# Fitting an antibody to a biotin attachment protein

How do you grip a lysine flanked by two methionines? The lysine ends in a charge, its neighbours are greasy and flexible, and the surrounding surface mixes charged and hydrophobic groups. That is the problem posed by this site on a biotin attachment protein from Burkholderiales.

Here is the target: MKSICAIVSGRVIQCLRLEGDQVQPGDEVLKIESMKMEIPVETEISGCIAKWLVKEGDDVQEGQVVAELS

And here is our starting antibody Fv: VH: QVQLQQSGPDVVRPGVSVKISCKGSGYDFSRSAIHWVKQSHAKSLEWIGVINVFLDLIKYNQKFKGKAAITVDKSSSTAYLELARLTSEDSAIYYCASADTYHDSEYWGQGTSVTVSS VL: DIVLTQSPATLSVTPGDSVSLSCRASQTVYDLLHWYQQKSHESPRLLIKYATTLESGIPSRFSGSGSGTDFTLSINSVETEDFGMYFCQQFGSSPRTFGAGTKLELK

Modelled complex:
Amino acid sequence: MKSICAIVSGRVIQCLRLEGDQVQPGDEVLKIESMKMEIPVETEISGCIAKWLVKEGDDVQEGQVVAELS
Amino acid sequence: QVQLQQSGPDVVRPGVSVKISCKGSGYDFSRSAIHWVKQSHAKSLEWIGVINVFLDLIKYNQKFKGKAAITVDKSSSTAYLELARLTSEDSAIYYCASADTYHDSEYWGQGTSVTVSS
Amino acid sequence: DIVLTQSPATLSVTPGDSVSLSCRASQTVYDLLHWYQQKSHESPRLLIKYATTLESGIPSRFSGSGSGTDFTLSINSVETEDFGMYFCQQFGSSPRTFGAGTKLELK
Repeated sequence: MKSICAIVSGRVIQCLRLEGDQVQPGDEVLKIESMKMEIPVETEISGCIAKWLVKEGDDVQEGQVVAELS
Repeated sequence: QVQLQQSGPDVVRPGVSVKISCKGSGYDFSRSAIHWVKQSHAKSLEWIGVINVFLDLIKYNQKFKGKAAITVDKSSSTAYLELARLTSEDSAIYYCASADTYHDSEYWGQGTSVTVSS
Repeated sequence: DIVLTQSPATLSVTPGDSVSLSCRASQTVYDLLHWYQQKSHESPRLLIKYATTLESGIPSRFSGSGSGTDFTLSINSVETEDFGMYFCQQFGSSPRTFGAGTKLELK
């Protein structure tokens, strides 16, 4: 299974892509607030966003899977 | 005990630069973000910018681009704020503040007074 | 930039009074707002995180409420050590901004 993980612990402030969107390495897909800093999460792999596992306002842990790709 | 120790006060002439240090101890500095804040008077707090030490990511308030430069020396657990081409408007107290993802808390340095005298 | 408007500018009270301090944002900052206390000649001290969460070591007489654009810091039974400046800071949008503060002083 291909997936995208949070790079820091924090709060999801914005999902930048919709389910069904095609993404490529380097695309920003999620913004996390951590340490009063807006931190973008980029995908490292190509794929289609199949499922978001988190939503805006959720707390996430570093390394937590936030999206599944197809 | 977490501590942020800032460098001592500076009195400088207009047009020169100053470099303020902020040394962290008692916590994992390498996993933190260091914010810098300017206070010109009791009611005037301005956010200058932040450096995430772990991600090597720096963000500036647009107002301070070209005035402020934020750097870090990881080996000494020290962050720096350099202020360039000083004018009297730069006279203020400058604070560093450290945020850590695991403590969900903040620690503030004691402040560094910068006075630009003509 | 998001403007944070704090009111009142000054609040004169007697120890034992209960007070509320207001912070209003020019646009939503969700719950991405902290409250700070600053006493004369001291660094700011974090009181309330994410609008409502009491910082460790802060007395339980302090509390925060609100979200979006309207936020309140409440002090239940003010003590003499509570006098000083209170600031809100938002980090929901860049740049991070502070309110101009409310001064809590002895009546």

Every structure here is modelled, and every verdict on binding is a prediction drawn from that model. Numbering runs sequentially along each chain. Antibody residues are marked VH or VL, and unmarked residues are the target's.

At the start, VH Glu106, VL Tyr36 and VL Gln89 engage Lys36, while VH loops cover Met35 and Met37. We compare each variant with the baseline, the best design so far.

## 1. VH positions 33, 57 and 106

We begin with VH Ala33→Glu, Leu57→Lys and Glu106→Gln, which together are predicted to weaken binding greatly. The model cannot place this variant reliably, so we have only the old contacts to go on. VH Ala33 lies against Met35, VH Leu57 against Met37, and VH Glu106 forms a salt bridge with Lys36. Putting charges beside methionines while removing the lysine's counter-charge plausibly hurts, though we cannot divide the blame.

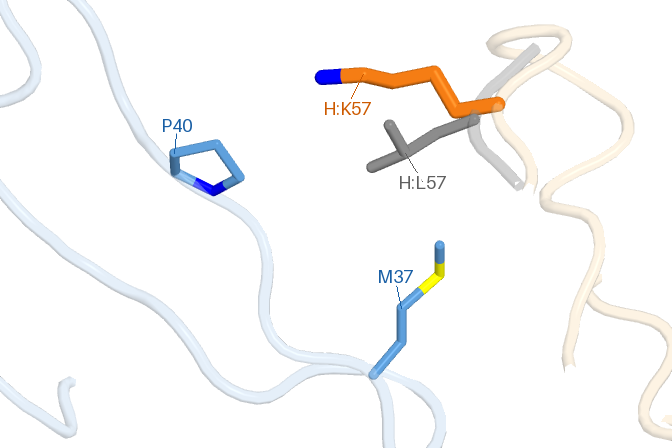
VH Leu57→Lys near Met37 and Pro40, with the variant laid onto the earlier pose; in close-ups, old side chains are gray, new ones orange and target residues blue. Throughout, dashed lines are the polar contacts of just the one model drawn; a bond that most other predictions lack is treated as absent in the text.

## 2. VH position 100 and VL position 89

With VH Asp100→Glu and VL Gln89→Tyr, predicted affinity decreases sharply. Again, no trustworthy pose emerges. In the baseline, VH Asp100 only grazes Met35, whereas VL Gln89 hydrogen-bonds to Lys36 and rests against it. A bulky ring crowding the lysine is a reasonable suspect.

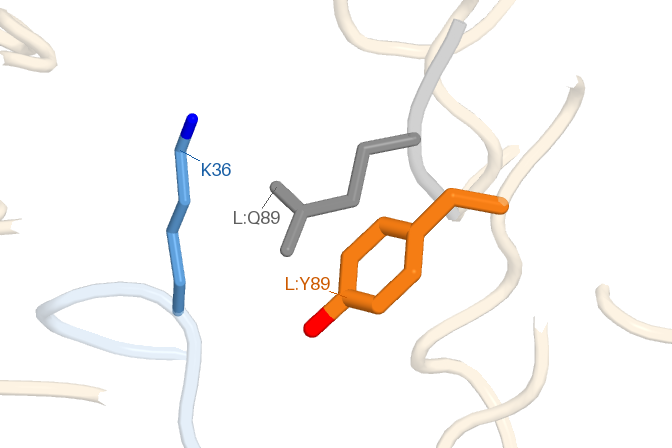
VL Gln89→Tyr beside Lys36.

## 3. VH position 31

VH Arg31→Gly is predicted to be damaging. The arginine, in CDR-H1, forms a salt bridge with Glu62; glycine has no side chain to offer and just brushes Met35. VL Gln89 also loses its packing against Lys36. The missing charge pair is the simplest explanation.

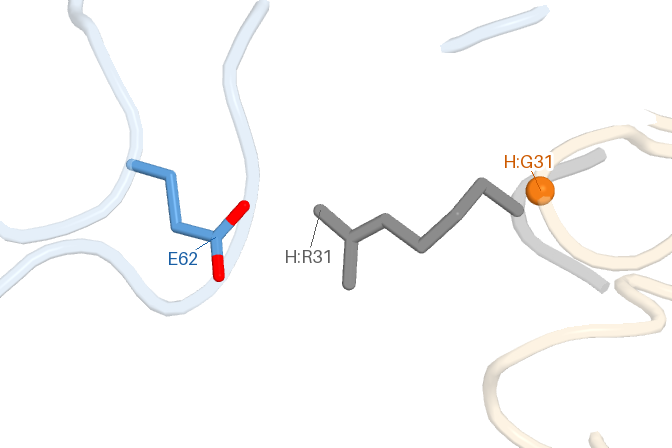
VH Arg31→Gly with Glu62.

## 4. VL position 96

VL Arg96→Leu is predicted to strengthen binding, and becomes the baseline. Notice that contacts are lost: the CDR-L3 arginine hydrogen-bonds to the Lys36 backbone, leucine hardly reaches that residue, and VL Gln89 stops packing there. So the contacts do not explain the gain. Perhaps removing a positive charge near the lysine outweighs the hydrogen bond.

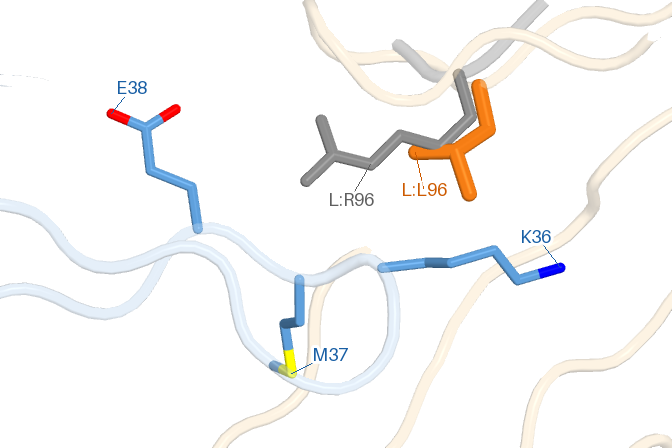
VL Arg96→Leu near Lys36, Met37 and Glu38.

## 5. VH positions 50 and 52 and VL position 96

Combining VH Val50→Ile, VH Asn52→Lys and VL Leu96→Ile gives a variant far less likely to bind, by the model. Locally, things look reasonable. Both VH positions still touch Met37, VH Lys52 adds a hydrogen bond to Ser34, and VL Ile96 meets Lys36. But VH Arg31 loses its salt bridge to Glu62 and VH Leu55 leaves Ile39, while CDR-L1 picks up Ile13. That pattern suggests a shifted, less favourable fit.

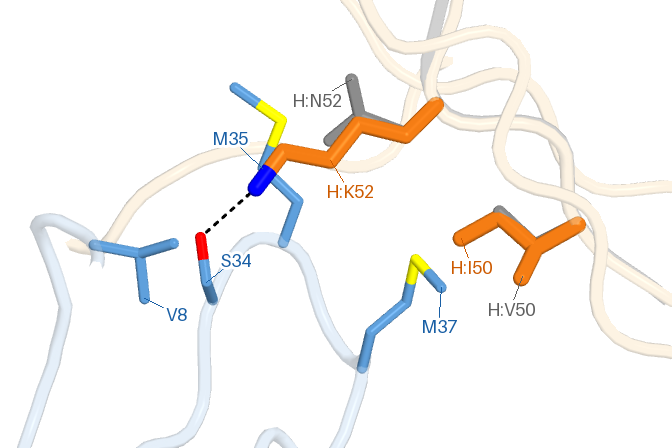
VH Asn52→Lys and Val50→Ile near Val8, Ser34, Met35 and Met37, with the old binder laid onto the new pose.

## 6. VH positions 52 and 99

Now take VH Asn52→Val and Ala99→Val: predicted affinity increases, and we carry both forward. In CDR-H2, the asparagine's contact with Met37 gives way to a valine contact with Met35. In CDR-H3, VH Val99 keeps the alanine's contact with Met35 and brings more hydrocarbon. Compact nonpolar groups probably suit the methionine, although neither edit is tested alone.

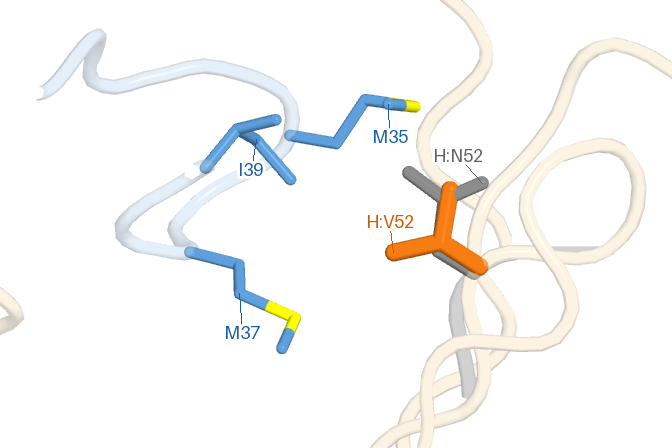
VH Asn52→Val with Met35, Met37 and Ile39.

## 7. VH positions 31 and 55

The pair VH Arg31→Lys and Leu55→Phe is predicted to weaken binding. Lysine keeps the charge but loses the Glu62 salt bridge, merely skimming Met35, so arginine's reach may matter. Meanwhile, VH Phe55 retains Ile7 but trades Ile39 for Val8. Either change could be responsible.

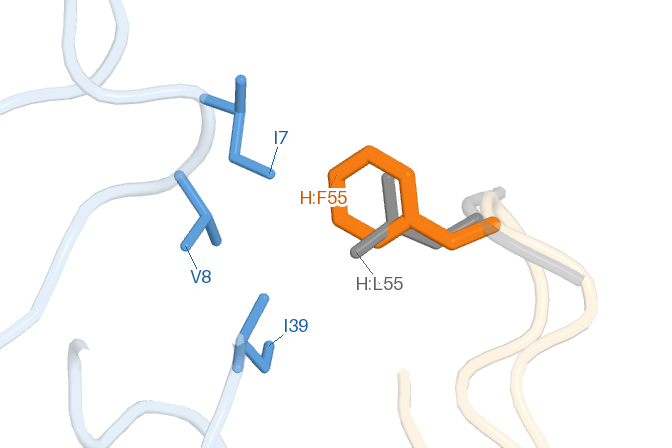
VH Leu55→Phe among Ile7, Val8 and Ile39.

## 8. VL position 91

VL Phe91→Gln makes the antibody less likely to bind, by the model. The CDR-L3 ring lies against both Glu33 and Lys36. Glutamine keeps the lysine contact and hydrogen-bonds to Glu33 instead. Charged side chains have hydrocarbon stems, and covering these seems worth more here than a new polar bond.

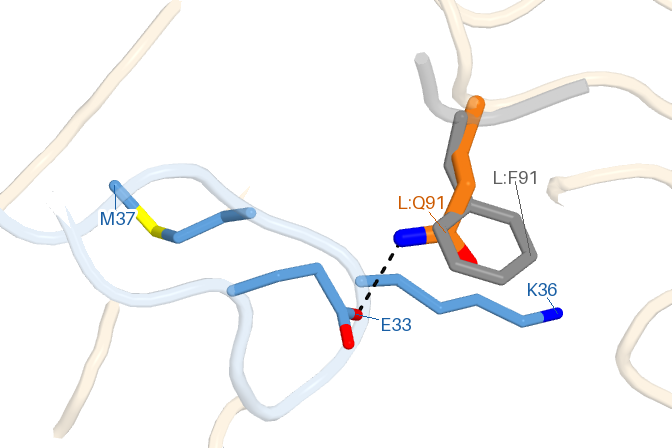
VL Phe91→Gln with Glu33, Lys36 and Met37.

## 9. VH positions 99 and 100 and VL position 32

Together, VH Val99→Ile, VH Asp100→Glu and VL Leu32→Phe are predicted to be tolerated, with no clear gain. VH Ile99 reaches Lys36 as well as Met35, VH Glu100 comes just within reach of Met35, and VL Phe32 adds Arg11 to its Glu33 contact. VH Tyr102 also gains a hydrogen bond to Glu62. We keep the baseline, but tolerance of VH Glu100 here adds to our suspicion of VL Tyr89 in variant 2.

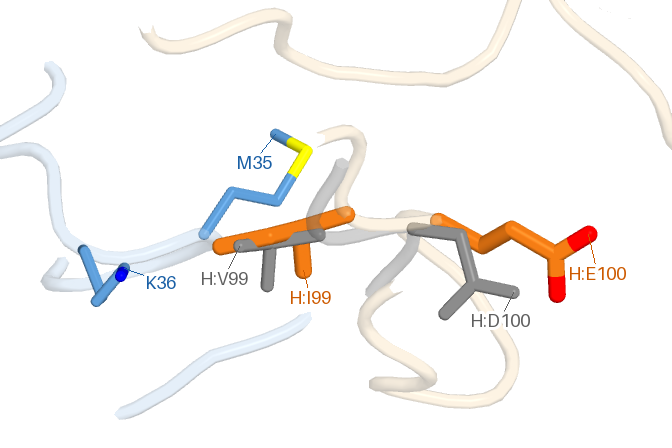
VH Val99→Ile and Asp100→Glu near Met35 and Lys36.

## 10. VH position 102

With VH Tyr102→Glu, predicted affinity stays about the same. Neither side chain makes a lasting contact with the target, which probably explains why such a drastic change in chemistry passes unnoticed.

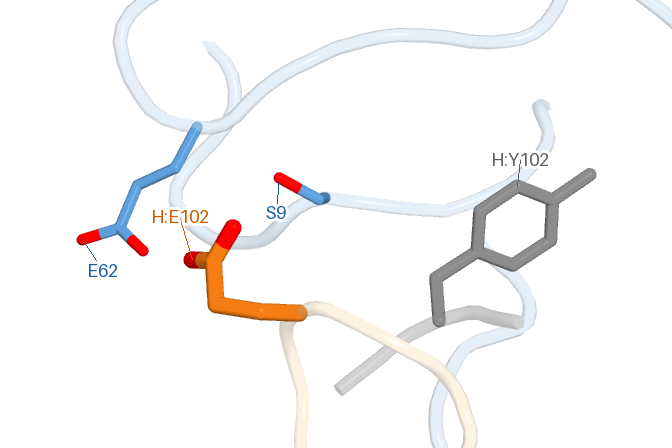
VH Tyr102→Glu near Ser9 and Glu62, with the old binder laid onto the new pose.

## 11. VH position 104

VH Asp104→Gln is predicted to be tolerated, without improving on the baseline. The CDR-H3 aspartate has no stable target partner. The longer, neutral glutamine rests on Ser34 and hydrogen-bonds to it and to the Met35 backbone. Those bonds may only repay the cost of displacing water.

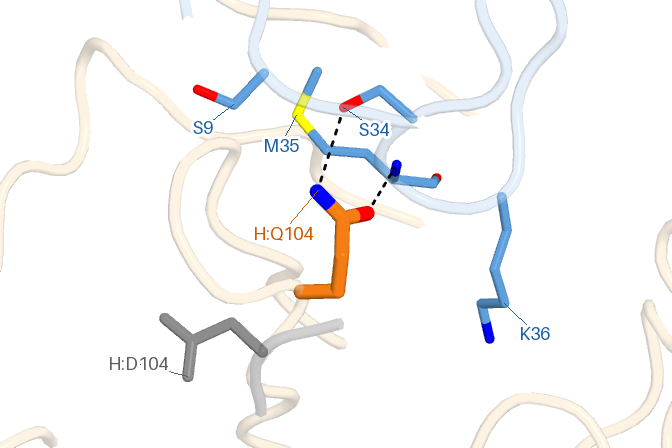
VH Asp104→Gln with Ser9, Ser34, Met35 and Lys36.

## 12. VH position 101

VH Thr101→Glu leaves the antibody about as likely to bind, by the model. Threonine makes only glancing contact with Met35. Glutamate stretches along Val8, Ser9 and Met35 and hydrogen-bonds to the Ser9 backbone, but it also approaches Glu62. Repulsion may cancel the added contact, and the baseline stands.

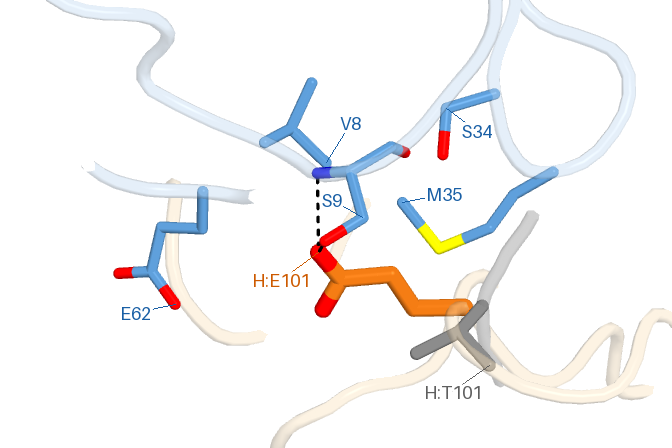
VH Thr101→Glu among Val8, Ser9, Ser34, Met35 and Glu62.

## 13. VL position 32

On its own, VL Leu32→Phe leaves predicted affinity essentially unchanged. As in variant 9, the CDR-L1 ring covers Arg11 in addition to the leucine's partner, Glu33. The position seems to accept either hydrophobic side chain, and we keep leucine.

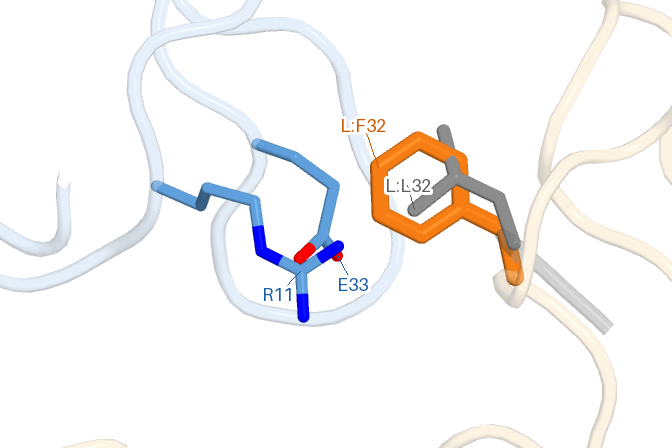
VL Leu32→Phe with Arg11 and Glu33.

## 14. VH position 57 and VL position 91

Two tyrosines, VH Leu57→Tyr and VL Phe91→Tyr, are predicted to be damaging. VH Tyr57 meets Pro40 instead of Met37, while VL Tyr91 keeps both Glu33 and Lys36. The cost could come from losing the methionine contact or from accommodating the new VL hydroxyl.

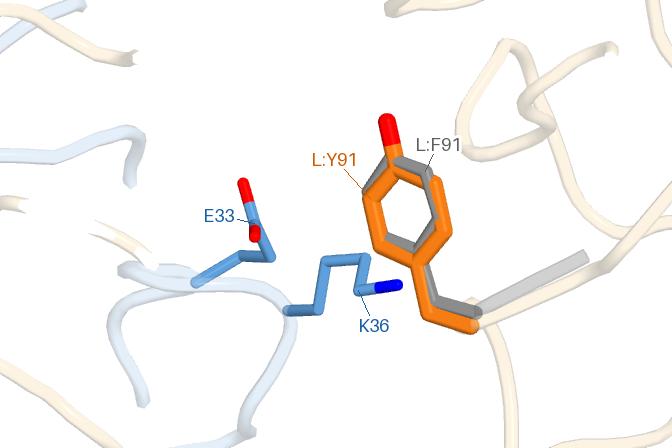
VL Phe91→Tyr against Glu33 and Lys36.

## 15. VH positions 55, 101 and 104

The combination of VH Leu55→Pro, Thr101→Glu and Asp104→Gln is predicted to be advantageous, and becomes the baseline. VH Glu101 and Gln104 repeat the contacts they make singly, including the former's approach to Glu62. Proline keeps the leucine's hold on Ile7 and Ile39. Around it, VH Phe54 gains Ile7, VH Leu57 gains Ile39, and VH Arg31 hydrogen-bonds to the Ile7 backbone, though VH Val50 leaves Met37.

Proline may settle CDR-H2 against the isoleucines, or the two individually neutral edits may cooperate. Without proline alone, we cannot tell.

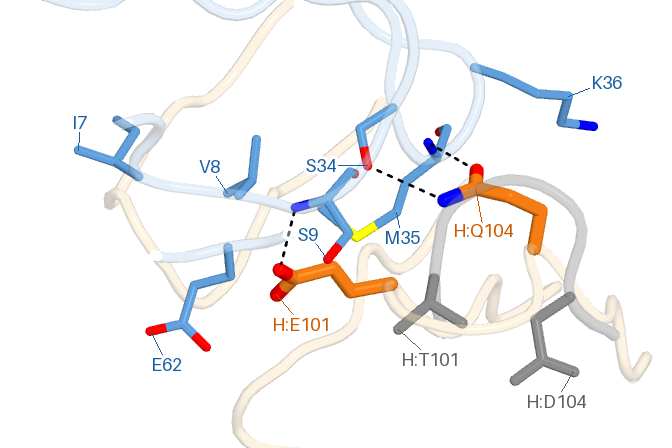
VH Thr101→Glu and Asp104→Gln with Ile7, Val8, Ser9, Ser34, Met35, Lys36 and Glu62.

## 16. VH position 99 and VL position 91

With VH Val99→Phe and VL Phe91→Leu, predicted affinity decreases. VH Phe99 spans Met35 and Lys36, and VL Leu96 now meets the lysine too. However, VL Leu91 retains only Lys36, giving up Glu33, and VH Gln104 loses its hold on Ser34 and the Met35 backbone. The new ring may crowd CDR-H3, while the lost ring uncovers Glu33.

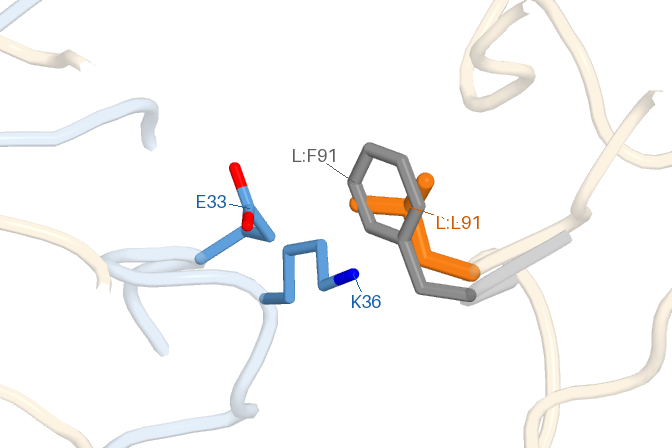
VL Phe91→Leu with Glu33 and Lys36.

## What this target wants

Our best design is variant 15, with a confidently modelled interface and predicted binding far stronger than at the start. It carries VL Arg96→Leu with VH Asn52→Val, Leu55→Pro, Ala99→Val, Thr101→Glu and Asp104→Gln.

Here is its sequence: VH: QVQLQQSGPDVVRPGVSVKISCKGSGYDFSRSAIHWVKQSHAKSLEWIGVIVVFPDLIKYNQKFKGKAAITVDKSSSTAYLELARLTSEDSAIYYCASVDEYHQSEYWGQGTSVTVSS VL: DIVLTQSPATLSVTPGDSVSLSCRASQTVYDLLHWYQQKSHESPRLLIKYATTLESGIPSRFSGSGSGTDFTLSINSVETEDFGMYFCQQFGSSPLTFGAGTKLELK

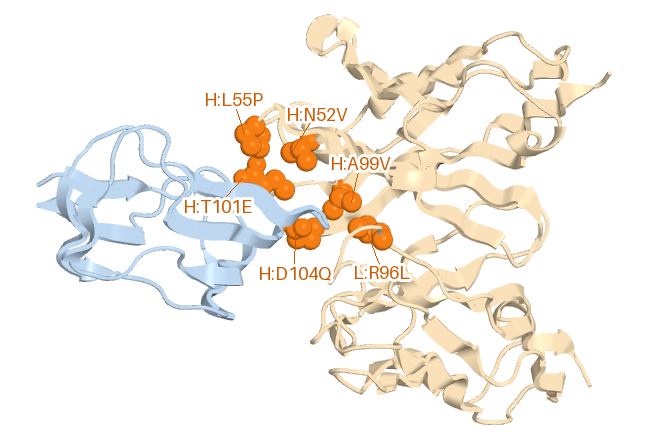
The whole final complex, with the target pale blue, the antibody pale orange and side chains that differ from the start as orange spheres.

The predictions favour holding Lys36 with an acid, VH Glu106, and hydrogen-bond partners, VL Tyr36 and Gln89. They favour phenylalanine at VL 91 across Lys36 and Glu33, and leucine over arginine at VL 96. Around the methionines, they favour modest nonpolar side chains at VH 33, 52, 57 and 99, with VH His35 bonding to the Met35 backbone.

At the edges, the best design keeps VH Arg31 by Glu62 and Ile7, and VL Asp31 paired with Arg11. VH Pro55 on the isoleucines, with Glu101 and Gln104 reaching the serines, is favoured as a set.

The predictions discourage replacing VH Arg31 or VL Phe91. More tentatively, since these edits come in groups, they discourage new charges at VH 33, 52 and 57, and large rings at VH 55, 57 and 99 or VL 89. Extra contacts alone do not reliably raise predicted affinity.